Q: What surface does the binder cover on this DUF4352 domain-containing protein from Mediterraneibacter?

A: Mainly a patch of strands, loops and short helices, mixing hydrophobic side chains with glutamates. All structures and outcomes here are computed, with no experiment behind them.

Q: The target is: MRKKIIIMTAIVLFGGFIAGYRNINQKYPARKVETAEKGESLEFLDGVKISANGVKWLSTEEQAAIYENSGIDTSKVNYDTKIIEVSVCLKNTTEEEKEVPITYLSLETTGVGTAISQELLMGNSEHYGSMVEKLEPGEEKVVTYPYEMCSIWFHKKDWENVEKRSFWLTFSSYPDKIVLYL

The starting minibinder is: SPELVLTEESIADFMKIGEEVEDLNDLFKALFKYRQKLLKEQSEGLDDESKASVKQSSQFVANEVFNALLAQRQ

Folding the sequences together gives this model.
């Protein structure tokens, strides 16, 4: 019994990772997918709307500060990183307080996806949003989250132009999927 | 590419944290702390590309664990 539970959990976790990059729409075609263009909003949770509110690629100086606050020494690796800050607008359209687990939003571009950089988030908590945002009735809030792109995930030409690529946020909450173009 | 490996012990530890921590932000922080321990242990001795791959995997694992624990509470 315990071994079956562990195997099932490991399969779900591994499958979620693989499906997130390759096959989620192919394996689960009946799944509802809601998309929004830049500036449009979607229902993220019951009574909570989300929209894209901007992206910012950090400068070298800005990145150094964010890494320093997280205790990360980037001079010791043989690849480049770029921090992209993604801002979203959250609105609680209800009369009750809502808890919004926003940290599940993955950042994707063609062939590459990543989760929020939890190390950068935790080391810079006064700058970034919470892992779970609490919204009072009627509250509208803009929150910003850090993502890292690593040069080793891209072909060289793609990396040289990474800031010109199209990006989007995704979130999968059974039975729905959200795609929010940036 | 190498990925973060979950064992019988690590899955049980994640589930125990999920049972003991009620507040969702505190839950995420506790899961993050435990994942950082696993990441450090499993990254030791790897080259830079393998370390980056395990780190990326660990971020998705942490999100999937948190999502699974949320689903159990509902």
């Amino acid at each position: 019994m315990r071994k079956k539970i562990i195997i099932m959990t490991a399969i779900v976790l591994f499958g979620g990772f693989i499906a997130g990059y390759r096959n989620i729409n192919q394996k689960y075609p009946a799944r509802k997918v809601e998309t929004a263009e830049k500036g449009e909003s979607l229902e993220f949770l019951d009574g909570v709307k989300i929209s894209a509110n901007g992206v910012k690629w950090l400068s070298t100086e800005e990145q150094a500060a964010i890494y320093e606050n997280s205790g990360i020494d980037t001079s010791k690796v043989n690849y480049d990183t770029k921090i992209i800050e993604v801002s979203v607008c959250l609105k609680n359209t209800t009369e009750e307080e809502k808890e919004v687990p926003i940290t599940y939003l993955s950042l994707e571009t063609t062939g590459v996806g990543t989760a929020i950089s939890q190390e950068l988030l935790m080391g810079n908590s006064e700058h970034y949003g919470s892992m779970v945002e609490k919204l009072e009735p009627g509250e509208e809030k803009v929150v910003t989250y850090p993502y890292e792109m690593c040069s080793i995930w891209f072909h060289k030409k793609d990396w040289e132009n990474v800031e010109k690529r199209s990006f989007w946020l995704t979130f999968s909450s059974y039975p729905d999927k959200i795609v929010l173009y940036l | 590419s190498p990925e973060l490996v979950l064992t019988e012990e690590s899955i049980a530890d994640f589930m125990k944290i999920g049972e003991e921590v009620e507040d969702l932000n505190d839950l995420f922080k506790a899961l993050f702390k435990y994942r950082q321990k696993l990441l450090k242990e499993q990254s030791e001795g790897l080259d830079d590309e393998s370390k980056a791959s395990v780190k990326q995997s660990s971020q998705f694992v942490a999100n999937e664990v948190f999502n699974a624990l949320l689903a159990q509470r509902q």

Each design alters the template, the best binder so far. What about Q56H? The binder's Q56, in helix 3, hydrogen-bonds to the target's G113 backbone and rests against W153.

A: Predicted affinity rises, making this the template. Histidine keeps those contacts and also packs against and hydrogen-bonds to T114. A flat ring probably fills the space beside W153 better.

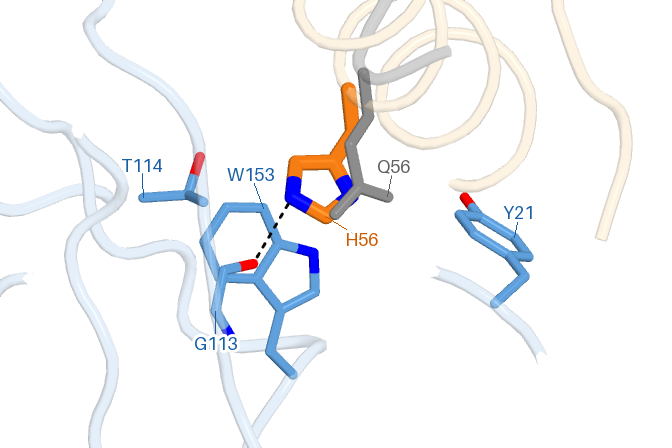
Q56H near the target's G113, T114 and W153, with the old side chain gray, the new one orange and target residues blue. In every panel, a dashed line is a polar contact in that particular model; the text counts only contacts that most of the models share.

Q: And Q59T? One turn along, Q59 hydrogen-bonds to the target's E119 and, through its own backbone, to Q118.

A: The change is predicted to destabilize the complex. Threonine touches only A115. It is probably too short to replace glutamine, and its branching suits helices poorly.

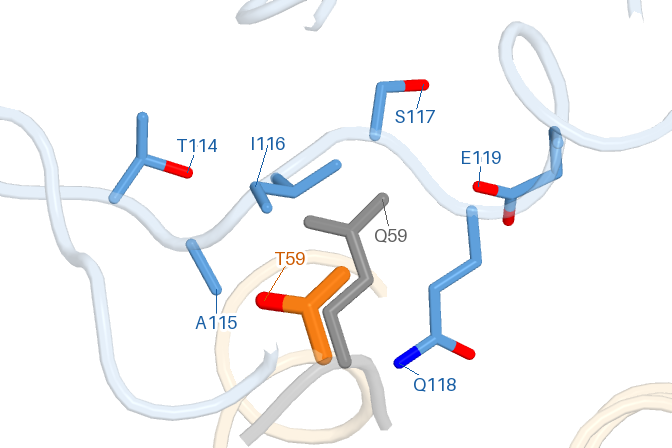
Q59T beside the target's A115, Q118 and E119.

Q: In binder helix 1, I11 leans on the target's T9. What does I11Q do?

A: Predicted affinity is about level, so the template stays. The binder shifts and glutamine meets the target's F14, suggesting this helix has no firmly fixed seat.

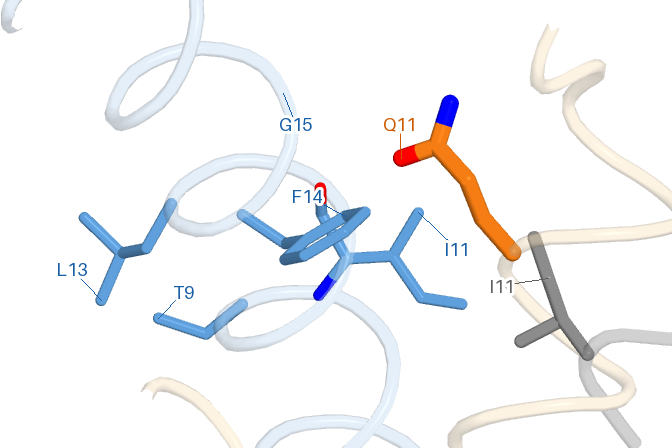
I11Q with the target's T9 and F14.

Q: K55E reverses a charge in helix 3, where lysine lies against the target's E119 and forms a salt bridge with E148.

A: Predicted affinity falls. The bridge is gone, and the new glutamate sits near E119, where like charges presumably repel.

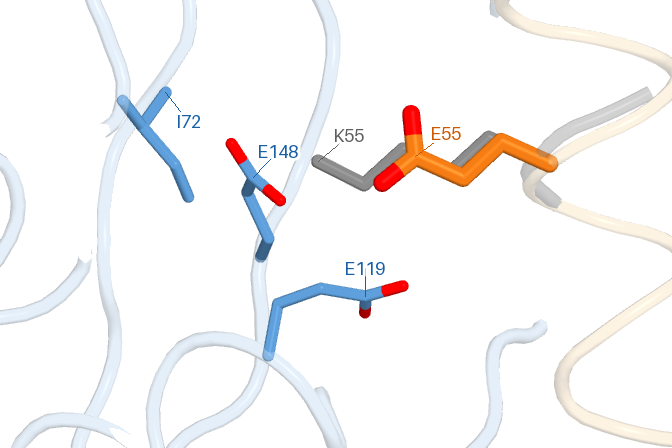
K55E with the target's E119 and E148.

Q: What about F66Y, further along helix 3? F66 contacts the target's T103 and V132.

A: It is predicted to destabilize the complex. Tyrosine keeps the same partners, so local contacts don't explain this. Its hydroxyl may be awkward to bury, and elsewhere binder D23 loses its salt bridge to K134.

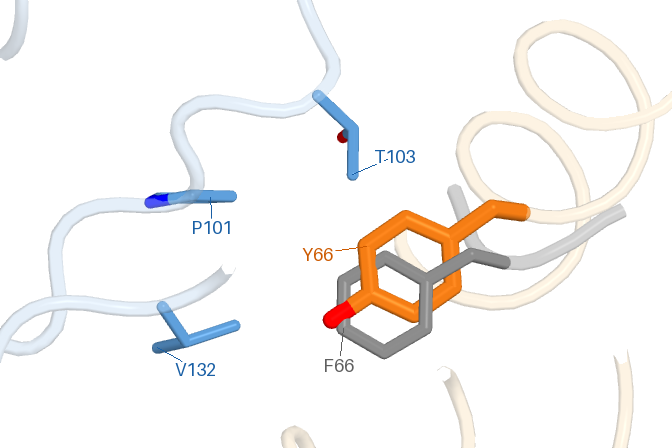
F66Y against the target's T103 and V132.

Q: Now H56F, replacing the histidine that touches the target's G113, T114 and W153?

A: Predicted affinity rises, and the template takes this change. Phenylalanine gives up the hydrogen bonds and nestles against E148, C150 and W153. Ring packing seems to matter more here than polar bonding.

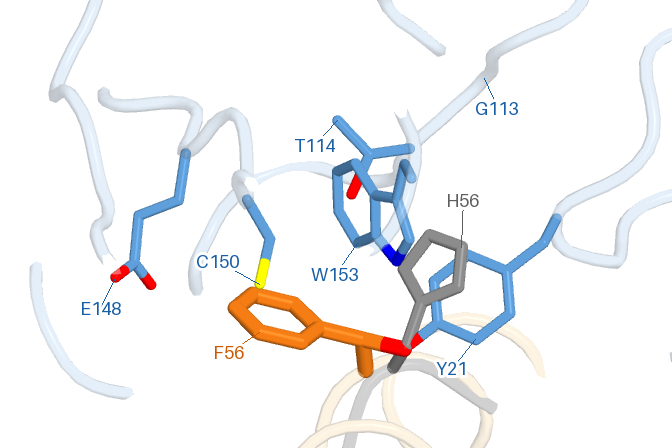
H56F among the target's T114, E148, C150 and W153.

Q: A52G removes a helix 3 methyl group that rests on the target's Y79.

A: Predicted affinity falls sharply. The binder repositions, glycine only grazes the target's K4, and binder D48 loses its contacts with V77 and N78. Losing the methyl while making the helix more flexible probably unseats this end.

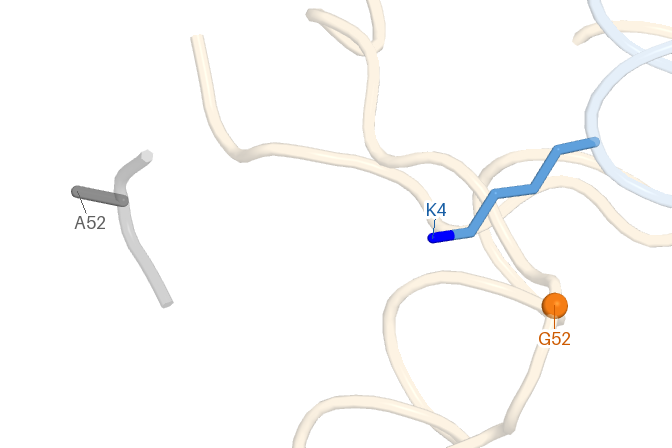
A52G near the target's K4, with the old binder laid onto the new pose.

Q: And F32L in helix 2, where the ring spans the target's Q118, E119 and M122?

A: That is predicted to destabilize the complex greatly. Leucine retains Q118 and M122 but misses E119, and the binder shifts. This short target helix apparently needs the broader aromatic face.

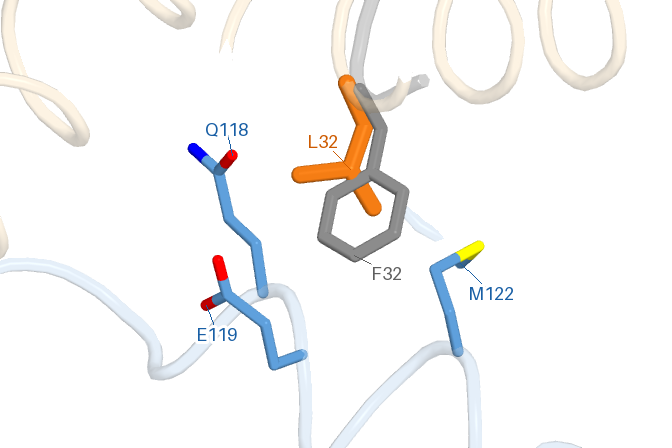
F32L against the target's Q118, E119 and M122.

Q: One turn on, Q36 hydrogen-bonds to the target's E119. How does Q36K fare?

A: Predicted affinity hardly moves, and the template stands. Despite its opposite charge, lysine only brushes E119, so the original bond looks dispensable.

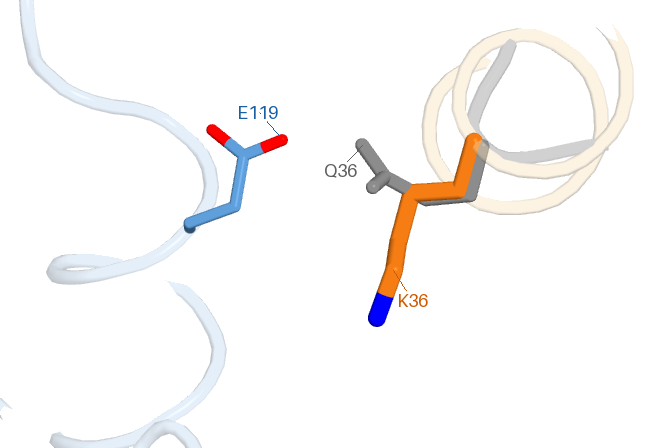
Q36K near the target's E119.

Q: A52Y puts a large ring where alanine meets the target's Y79.

A: The complex is predicted to be about as stable, so alanine stays. Tyrosine keeps Y79, reaches C150 and W153, and hydrogen-bonds to E148. But binder F56 loses E148 and C150, so the rings probably compete for the same surface.

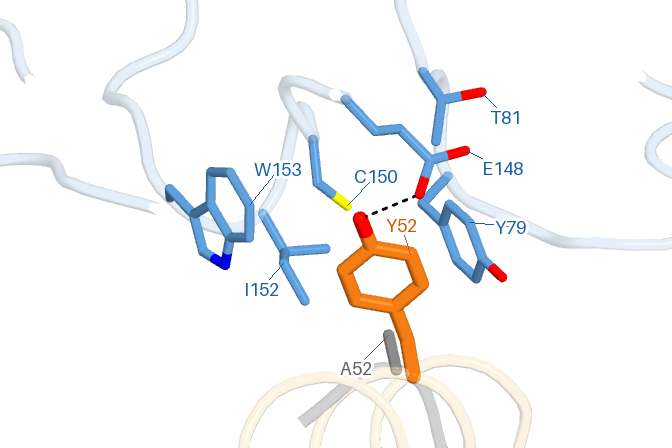
A52Y among the target's Y79, E148, C150 and W153.

Q: What about Q72Y, near the end of helix 3? Q72 has no lasting contact with the target.

A: No real change in predicted affinity follows. Tyrosine finds no stable partner either, which probably explains it.

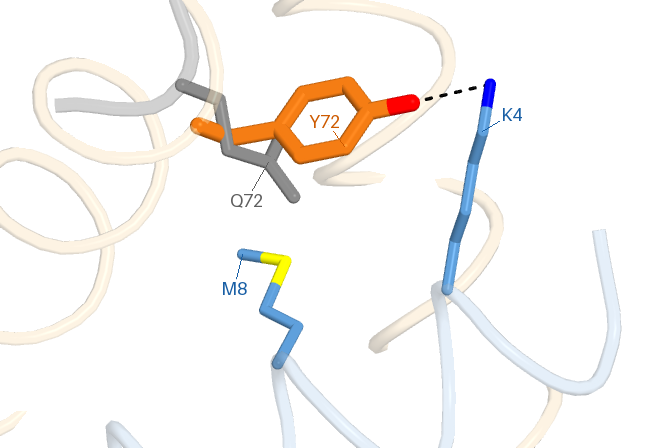
Q72Y with the target's K4 and M8.

Q: Next is Q59K, where glutamine currently hydrogen-bonds to the target's E119.

A: Predicted affinity falls steeply. Lysine forms a salt bridge with E148 instead, while binder Q36 and K55 lose E119, and E49 loses I152. Like threonine, it seems unable to reproduce the fit of a long, neutral amide.

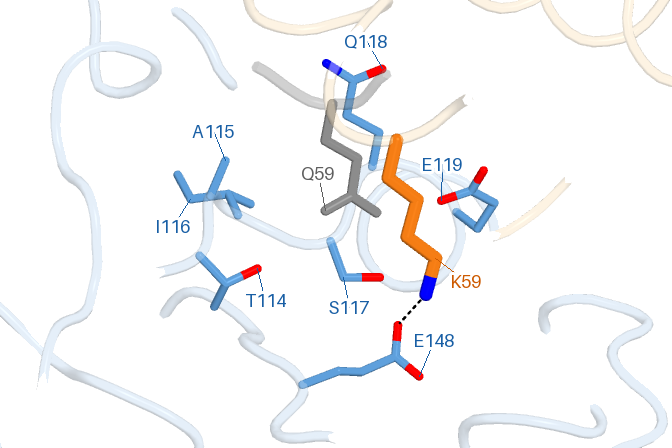
Q59K with the target's Q118, E119 and E148.

Q: In helix 2, R35 hydrogen-bonds to the target's Q118 and pairs with the charge of E119. What does R35H do?

A: It leaves predicted affinity much the same, and arginine stays. Histidine makes no persistent contact, but binder K55 forms a salt bridge with E119, perhaps compensating.

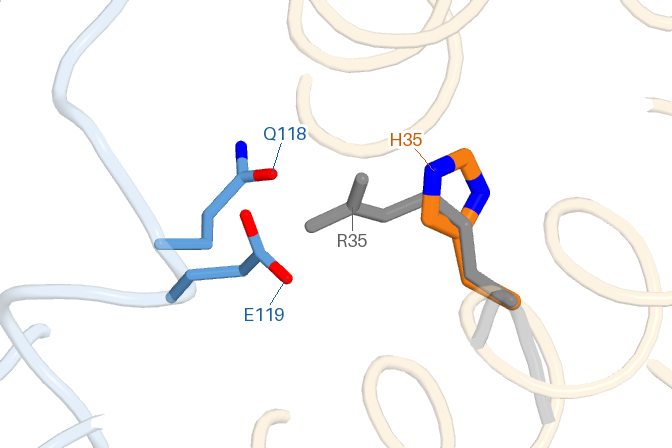
R35H near the target's Q118 and E119.

Q: And K29N, also in helix 2, where lysine lies against the target's M122?

A: The predicted stability of the complex holds steady, and the change isn't kept. Asparagine still touches M122, so neither length nor charge seems important here.

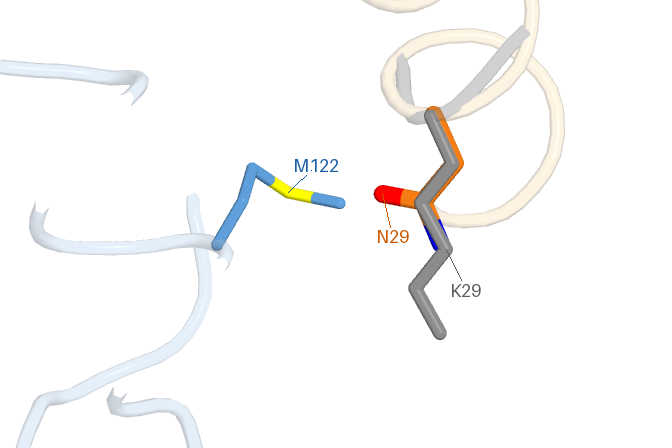
K29N beside the target's M122.

Q: A62L enlarges a helix 3 alanine that only just reaches the target's Q118.

A: This is predicted to stabilize the complex, and it joins the template. Leucine packs against Q118, probably filling a gap. That apparently outweighs losing R35's salt bridge and Q59's hydrogen bond to E119, so that bond alone can't explain glutamine's value at 59.

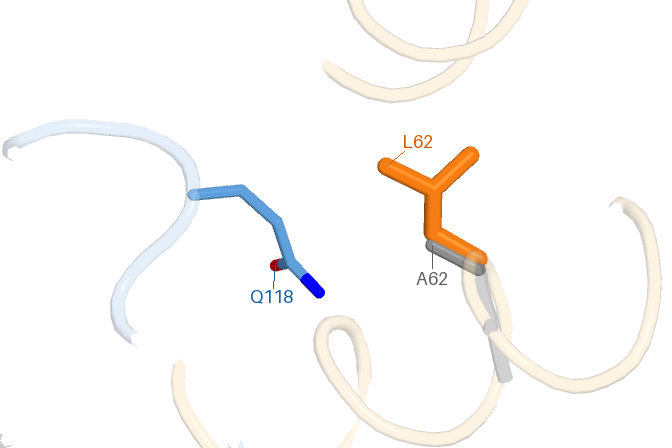
A62L beside the target's Q118.

Q: Which design is best overall?

A: The one carrying Q56F+A62L, with a confidently modelled interface and predicted affinity far above the start: SPELVLTEESIADFMKIGEEVEDLNDLFKALFKYRQKLLKEQSEGLDDESKASVKFSSQFVLNEVFNALLAQRQ

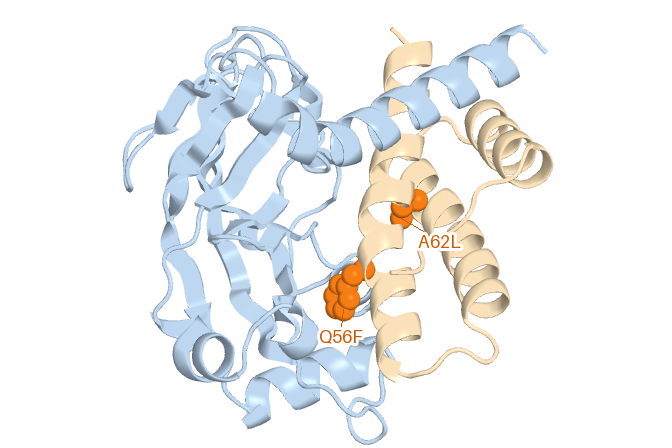
The final complex, with the target pale blue, the binder pale orange and side chains differing from the start as orange spheres.

Q: So what does this target want from a binder?

A: The predictions favor close packing: phenylalanine at binder position 32 across the target's Q118, E119 and M122, phenylalanine at 56 against C150 and W153, and leucine at 62 against Q118. They also prefer phenylalanine to tyrosine at 66 by V132, glutamine at 59, and lysine at 55 near E119 and E148. Position 52 needs a side chain on Y79, though alanine suffices.

Positions 11, 29, 35, 36 and 72 tolerate the changes tried, and adding a salt bridge or hydrogen bond guarantees nothing. The predictions argue against glycine at 52, leucine at 32, threonine or lysine at 59, and a negative charge at 55.